# Editing a minibinder against a metal-sensing transcriptional repressor

The starting design is a 68-residue minibinder whose two helices lie against a mostly helical metal-sensing transcriptional repressor from Bacillota. All structures and binding outcomes here come from computation, not experiment.

Target: MKNKNIKAECQNCKKKERLPEEKKKLQNRLNRIEGQVRGLSKMVDDDAYCIDILVQIQAAKSALAAVSRVLLESHMRSCVTKEIKEGNEDEVLDDLMRTIEKMLK

Starting binder: DSERTLERFGEILNEVLELFYSQLMEVIENLELSEEEKEELYEEFNEFEEAMNDIYIEVYDILEERDQ

This is the structural model for those sequences.
């Protein structure tokens, strides 16, 4: 049993360029979104109207889309370009297309 | 080959841009945002679009380098 995969596996090794600073920024965004979801729970506990809750849900979805854009950009700059440079373009582009299809549907 | 790879990657990037632009328009149409809030969202998307274009050029350069 061996662990030769240090920070590459722990930091999503295909995106080694994700520095601790960038990871912290992503986590801060997600922490803010967590607060938004907790706010939704409180709106349910209060006498908030369904429409007000639905509007807040749309705001949370927008915040998650922004996180998705940051993650996808980082993935393309690091993993996708590297795999294309190494001649693995068919596999990485197939994986990318599958990911995008799941995000759309 | 490199031409096919670049074309395929460009199509993927267009799908990504279409996906997030559609999400942006949904937010703008369904939320009562100020003009300043709309401008911020458009600017954020424009920065993303510029990043996608930069990556496309980077892939083009990578493929040209491989062909040498």
């Amino acid at each position: 049993m061996k662990n030769k995969n240090i920070k590459a596996e722990c930091q999503n090794c295909k995106k080694k360029e994700r520095l601790p600073e960038e990871k912290k920024k992503l986590q801060n965004r997600l922490n803010r979104i967590e607060g938004q979801v907790r706010g939704l729970s409180k709106m349910v506990d209060d006498d908030a109207y369904c429409i007000d809750i639905l509007v807040q849900i749309q705001a949370a979805k927008s915040a998650l889309a922004a996180v998705s854009r940051v993650l996808l950009e980082s993935h393309m700059r690091s993993c996708v370009t590297k795999e294309i440079k190494e001649g693995n373009e068919d596999e990485v582009l197939d994986d990318l297309m599958r990911t995008i299809e799941k995000m759309l549907k | 080959d490199s031409e096919r790879t670049l074309e395929r990657f460009g199509e993927i990037l267009n799908e990504v841009l279409e996906l997030f632009y559609s999400q942006l328009m949904e937010v703008i149409e369904n939320l009562e945002l100020s003009e300043e809030e709309k401008e911020e969202l458009y600017e954020e998307f424009n920065e993303f679009e510029e990043a996608m274009n930069d990556i496309y050029i980077e892939v083009y350069d990578i493929l040209e380098e491989r062909d040498q």

On the binder's first helix, F9, I12, V16 and L19 cover a hydrophobic strip that includes target L93, L96, M97, I100 and M103. Its second helix follows target R69, E73, M76, T81 and I84. Salt bridges border this core, including binder R8 to target D94 and binder R66 to target E89. Each mutant is made from, and compared with, the best design so far, called the working design.

## I12M + M52I

True or false: I12M + M52I would cost the binder some of its binding. True, a large loss is predicted.

Binder I12 nestles among target L93, L96 and M97, whereas the longer methionine shifts to M97 and I100. Binder M52 lies across target E73 and M76, but isoleucine only grazes M76. Both swaps stay hydrophobic, so shape may be the trouble, though their effects cannot be separated.

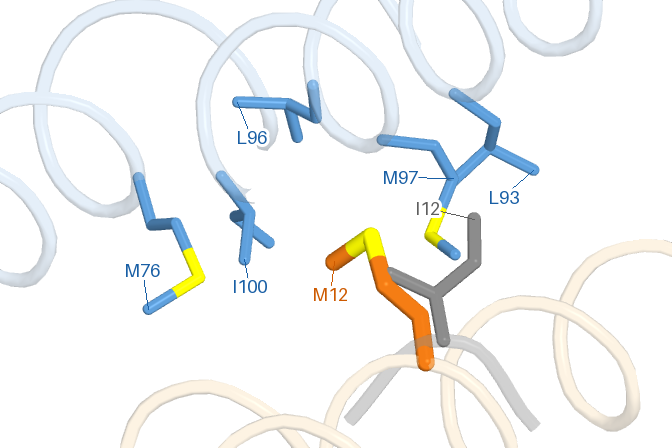
I12M near target L93, L96, M97 and I100, with the old side chain gray, the new one orange and target residues blue. These views use one predicted model apiece and draw its polar contacts as dashes; the text counts only contacts that most of the models share.

## R8G + R66K

Could you check whether R8G + R66K gives the target a stronger partner? No, the predicted partner is weaker.

Glycine gives up binder R8's salt bridge to target D94 and its contact with L93, and it generally destabilizes helices. Lysine at binder position 66 keeps the bridge to target E89 and the hydrogen bond to I84's backbone, but leaves K85. Either edit could contribute.

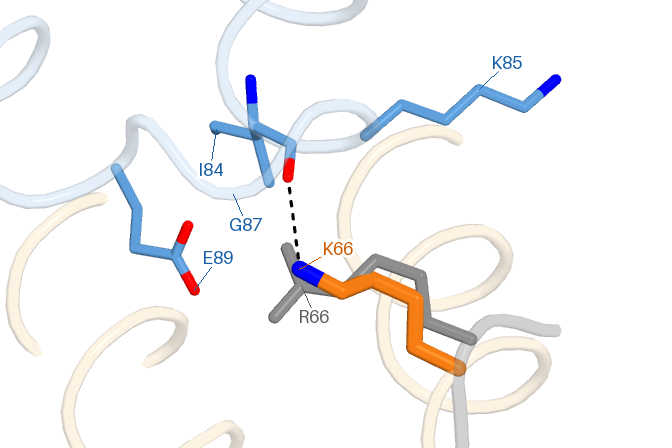
R66K beside target I84, K85 and E89.

## L13P + E44I

Could L13P + E44I weaken the interaction? Yes, it likely weakens it greatly.

In the working design, binder L13 rests against target M76, and binder E44 pairs with target R69. The mutant cannot be placed reliably, so its contacts are unknown. Proline may disrupt the first helix, and isoleucine has no charge to offer arginine.

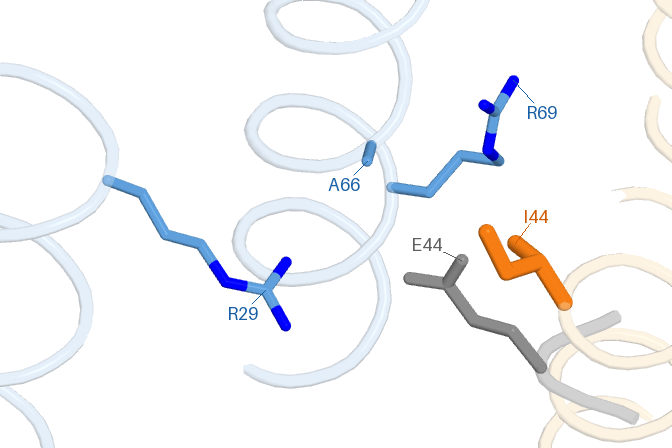
E44I with target R29, A66 and R69.

## F20L + F48L

Does F20L + F48L retain less affinity than the working design? Yes, far less is predicted.

Binder F20 touches target A65, S68, R69 and M103, while leucine reaches only R69. At binder position 48, leucine keeps target R69 and adds E73. A flat aromatic ring can suit an arginine neighbor, but with both rings gone, neither edit can be singled out.

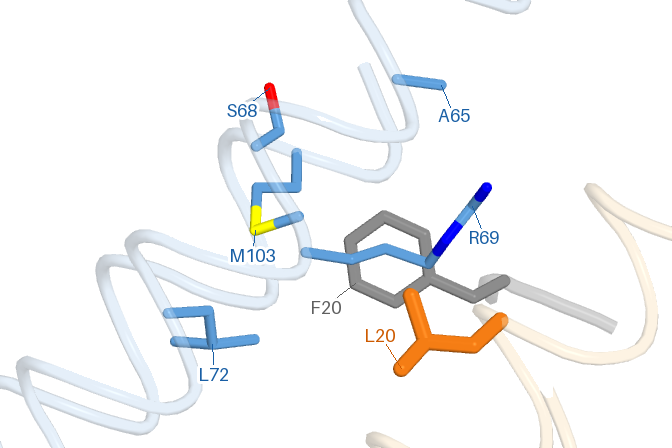
F20L among target A65, S68, R69 and M103.

## F20A + D54E

Suppose F20A + D54E were introduced. What would happen to binding? It would likely improve.

Binder A20 scarcely reaches target R69, while the longer E54 forms a salt bridge with target R77, which aspartate only brushed. Binder Q23 and E26 gain hydrogen bonds to target R69 and Q58, respectively, although binder E44 loses its bridge to R69. Removing the ring may let nearby polar groups settle closer. Both edits enter the working design.

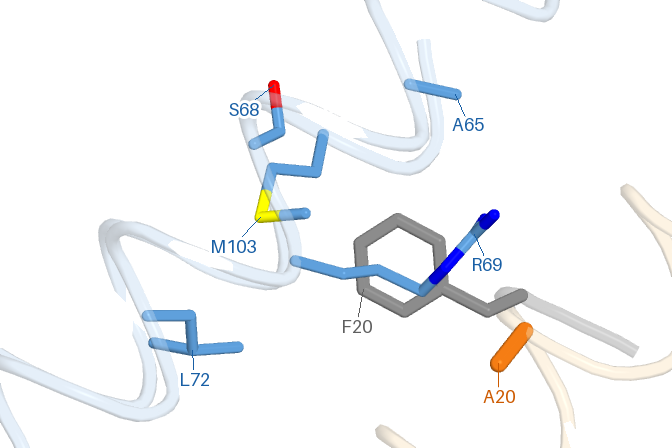
F20A among target A65, S68, R69 and M103.

## E54S

True or false: E54S would cost some binding. False, predicted binding is retained.

The short, neutral serine loses the bridge to target R77, and binder E26 lets go of target Q58. The bridge therefore seems dispensable, which hints that F20A supplied the preceding gain. The working design keeps E54.

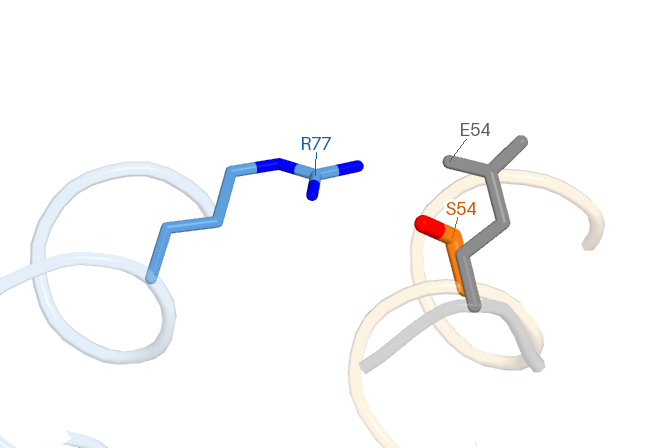
E54S beside target R77.

## F9Y

Would F9Y give the target a stronger partner? No, a weaker one is expected.

Binder F9 now sits against target M76 and L93. Tyrosine keeps both and adds V80, while binder R66 slips off target K85. The contacts do not clearly explain the loss, but a hydroxyl may be costly to bury in such oily surroundings.

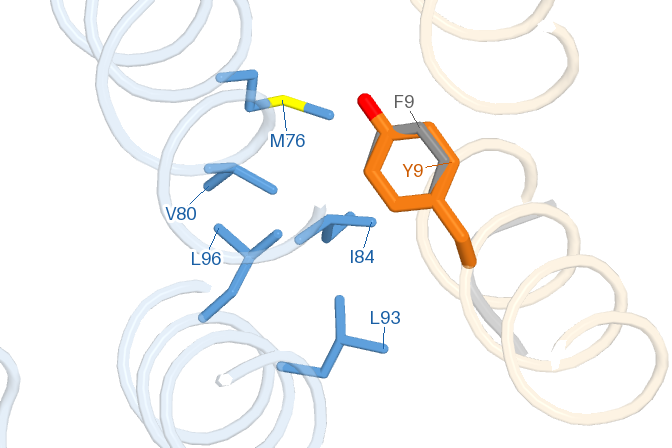
F9Y among target M76, V80, I84 and L93.

## E15L

Could E15L weaken the interaction? That is unlikely, as it is predicted to strengthen it.

Binder E15 only skims target M97 and I100, whereas leucine settles against M97. Replacing a charge beside this hydrophobic strip plausibly extends the core. Farther along, binder E26 trades target Q58 for a salt bridge with K61, and binder L31 also leaves Q58. E15L is carried forward.

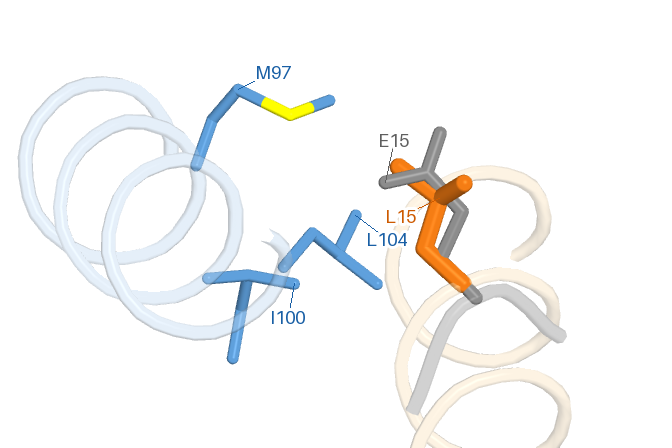
E15L near target M97, I100 and L104.

## S22N + V27A

Does S22N + V27A retain less affinity? No, it is predicted to hold more.

Neither serine nor asparagine at binder position 22 makes lasting contact, and alanine at 27 nearly loses valine's contact with target S62. Elsewhere, binder L15 gains target L104 and binder L31 regains target Q58. The helix may seat better, but the credit cannot be divided. Both edits join the working design.

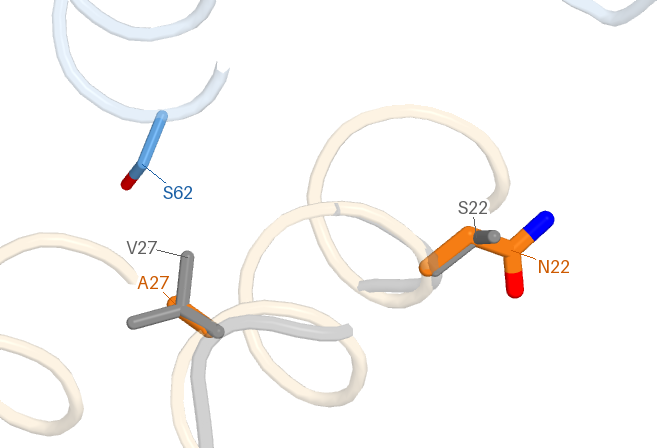
V27A and S22N, shown with target S62.

## R8V + F9Y

Suppose the binder carried R8V + F9Y. How would it bind? Probably more weakly.

Binder R8 now bridges to target D90 and D94, and valine keeps only its contact with L93. Binder Y9 touches target M76, V80 and I84 but leaves L93, while binder L15 loses target M97. F9Y was already unfavorable alone, so valine's share is uncertain.

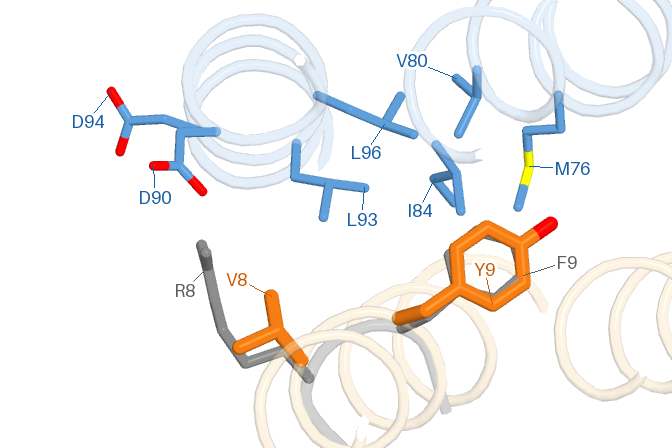
F9Y and R8V near target M76, V80, D90, L93 and D94.

## E26D

True or false: E26D would cost some binding. False, the modelled binding is about the same.

Aspartate keeps the charge but is shorter, and the binder's bridge to target K61 disappears. This pair at the edge of the interface seems to add little, perhaps because water competes for both charges. E26 stays.

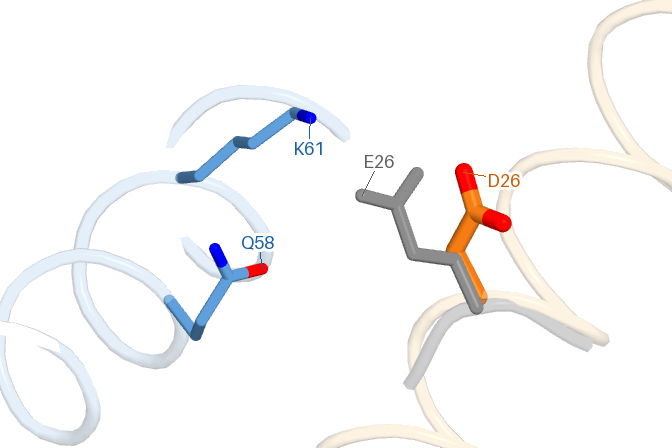
E26D near target Q58 and K61.

## R8K + L63H

Can you tell whether R8K + L63H makes a stronger partner? It makes a weaker one, by prediction.

Binder K8 keeps target L93 and D94 but misses D90, which arginine's broader charged group also reaches. Binder L63 leans on target I84, whereas the more polar histidine finds no stable partner. Either loss could matter.

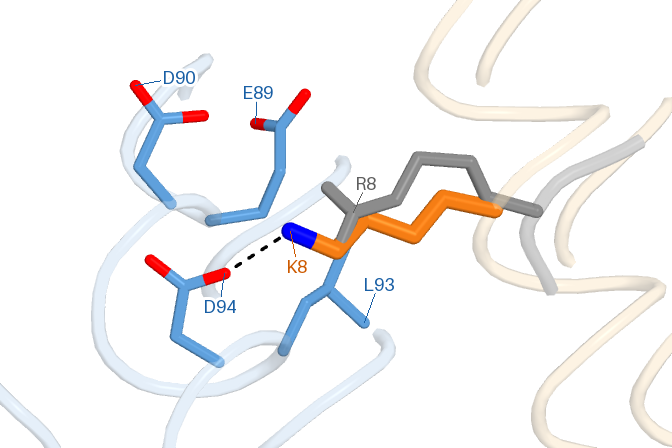
R8K near target D90, L93 and D94.

## N30Q + M52H

Could N30Q + M52H weaken the interaction? Yes, it likely does.

Binder position 30 just brushes target Q58 with either amide. Binder H52 keeps methionine's neighbors, target E73 and M76, while binder F9 moves from target L93 to V80. A rigid ring may fit poorly at 52, but the contacts leave the cause open.

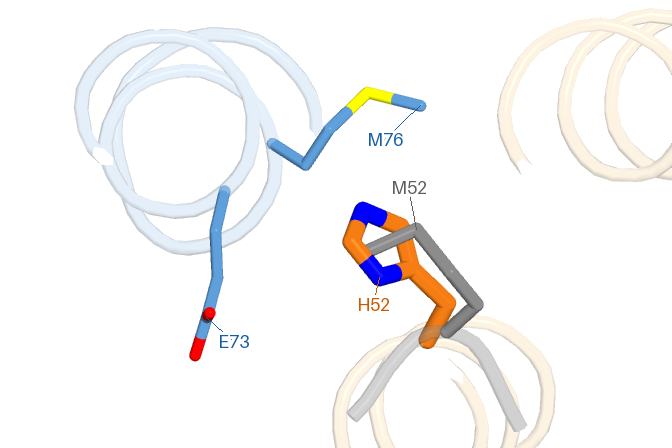
M52H beside target E73 and M76.

## M52Y + I55Y

Does M52Y + I55Y retain less affinity? Yes, the computed affinity is much lower.

Binder Y52 still meets target E73 and M76. Binder Y55 keeps isoleucine's contacts with target M76 and R77 and adds hydrogen bonds to T81 and the M76 backbone. Yet binder F9, F48 and A51 lose target L93, R69 and E73, respectively. The bulky rings together may wedge the helices away from the target.

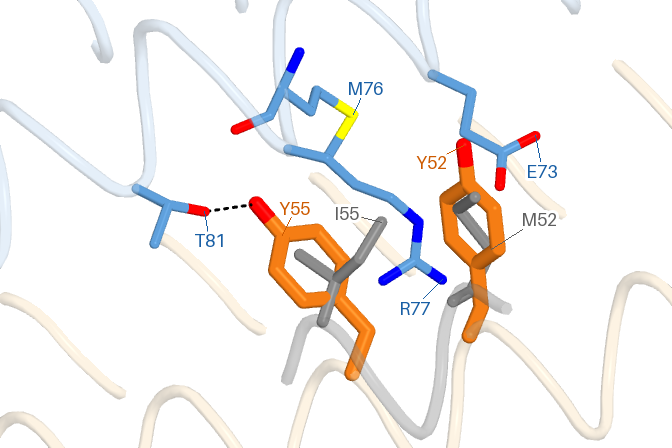
I55Y and M52Y against target E73, M76, R77 and T81.

## M52N

Suppose M52N were introduced. What would binding do? It would probably change little.

Asparagine leaves target E73 and hardly reaches M76, which binder V16 now touches. Binder F9 again trades target L93 for V80. Methionine's contacts thus appear replaceable, and any harm from the earlier edits at 52 more likely reflects awkward shape than polarity. M52 stays.

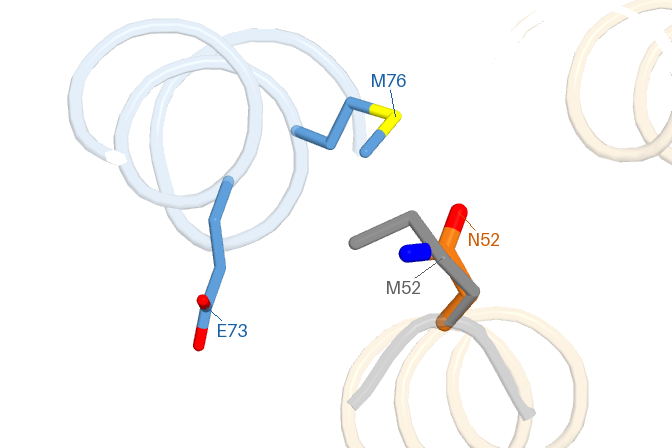
M52N beside target E73 and M76.

## E26D + I55L

True or false: E26D + I55L would cost some binding. False, binding is expected to hold.

Binder D26 again lacks the bridge to target K61, and binder L55 preserves isoleucine's contacts with target M76 and R77. Binder A51 and E54 lose target E73 and R77, respectively. Since E26D alone changes little, a similarly sized aliphatic residue seems acceptable at 55. Neither edit is kept.

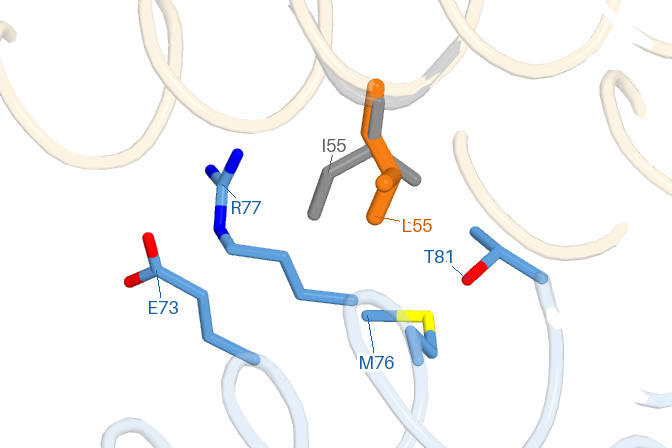
I55L near target M76, R77 and T81.

## E26D + E58Q

Would you check whether E26D + E58Q yields a stronger partner? No, the prediction is an equivalent one.

The binder's bridge to target K61 is absent again, while glutamine at binder position 58 lies against target T81 as glutamate did. That contact seems to need no charge. The working design is unchanged.

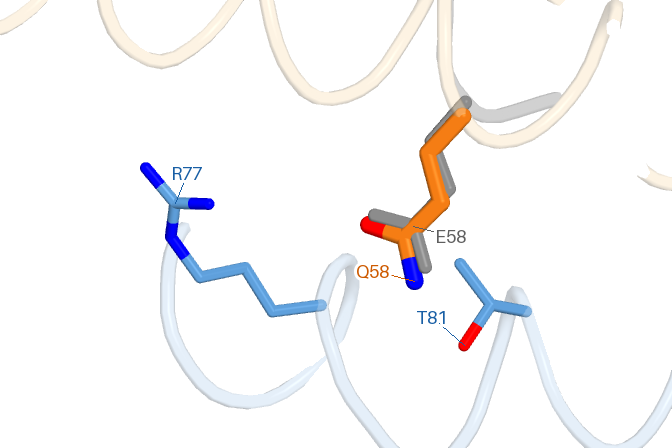
E58Q near target R77 and T81.

## What this target wants from a binder

The best design carries E15L + F20A + S22N + V27A + D54E and is predicted to bind far better than the start.

Final binder: DSERTLERFGEILNLVLELAYNQLMEAIENLELSEEEKEELYEEFNEFEEAMNEIYIEVYDILEERDQ

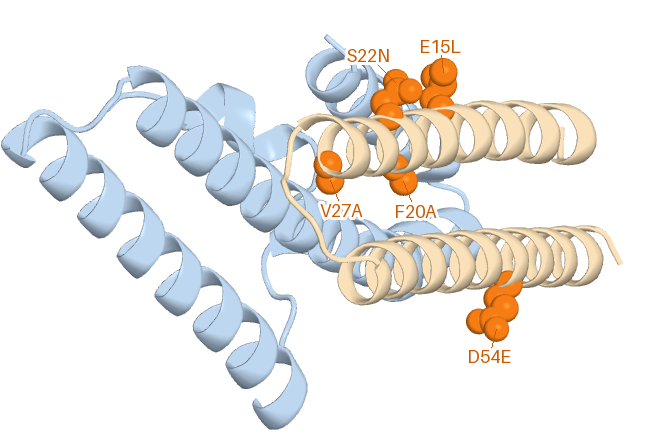
The final complex, with the target pale blue, the binder pale orange and side chains that differ from the start as orange spheres.

The predictions favor a continuous hydrophobic face on the binder's first helix, where F9, I12, L13, L15, V16 and L19 cover target M76 and the strip from L93 to L104. The clearest single-edit evidence supports phenylalanine over tyrosine at 9 and leucine over glutamate at 15. Small residues at binder positions 20 and 27 accompany predicted gains, though each arrived with a second edit.

On the second helix, the favored design keeps binder F48 against target R69, a medium aliphatic residue at 55 against target M76 and R77, and binder V59, I62 and L63 around target I84. It also keeps arginines at binder positions 8 and 66, facing target D90 and D94 and target E89, respectively, although those were only tested in paired edits. The acidic groups at binder 26, 54 and 58 appear optional, and position 52 accepts asparagine as well as methionine.

The predictions argue against burying a hydroxyl at binder position 9 and, less directly, against proline within the first helix or bulky rings at 52 and 55. Here, a well-fitting nonpolar surface seems to count for more than extra polar bonds.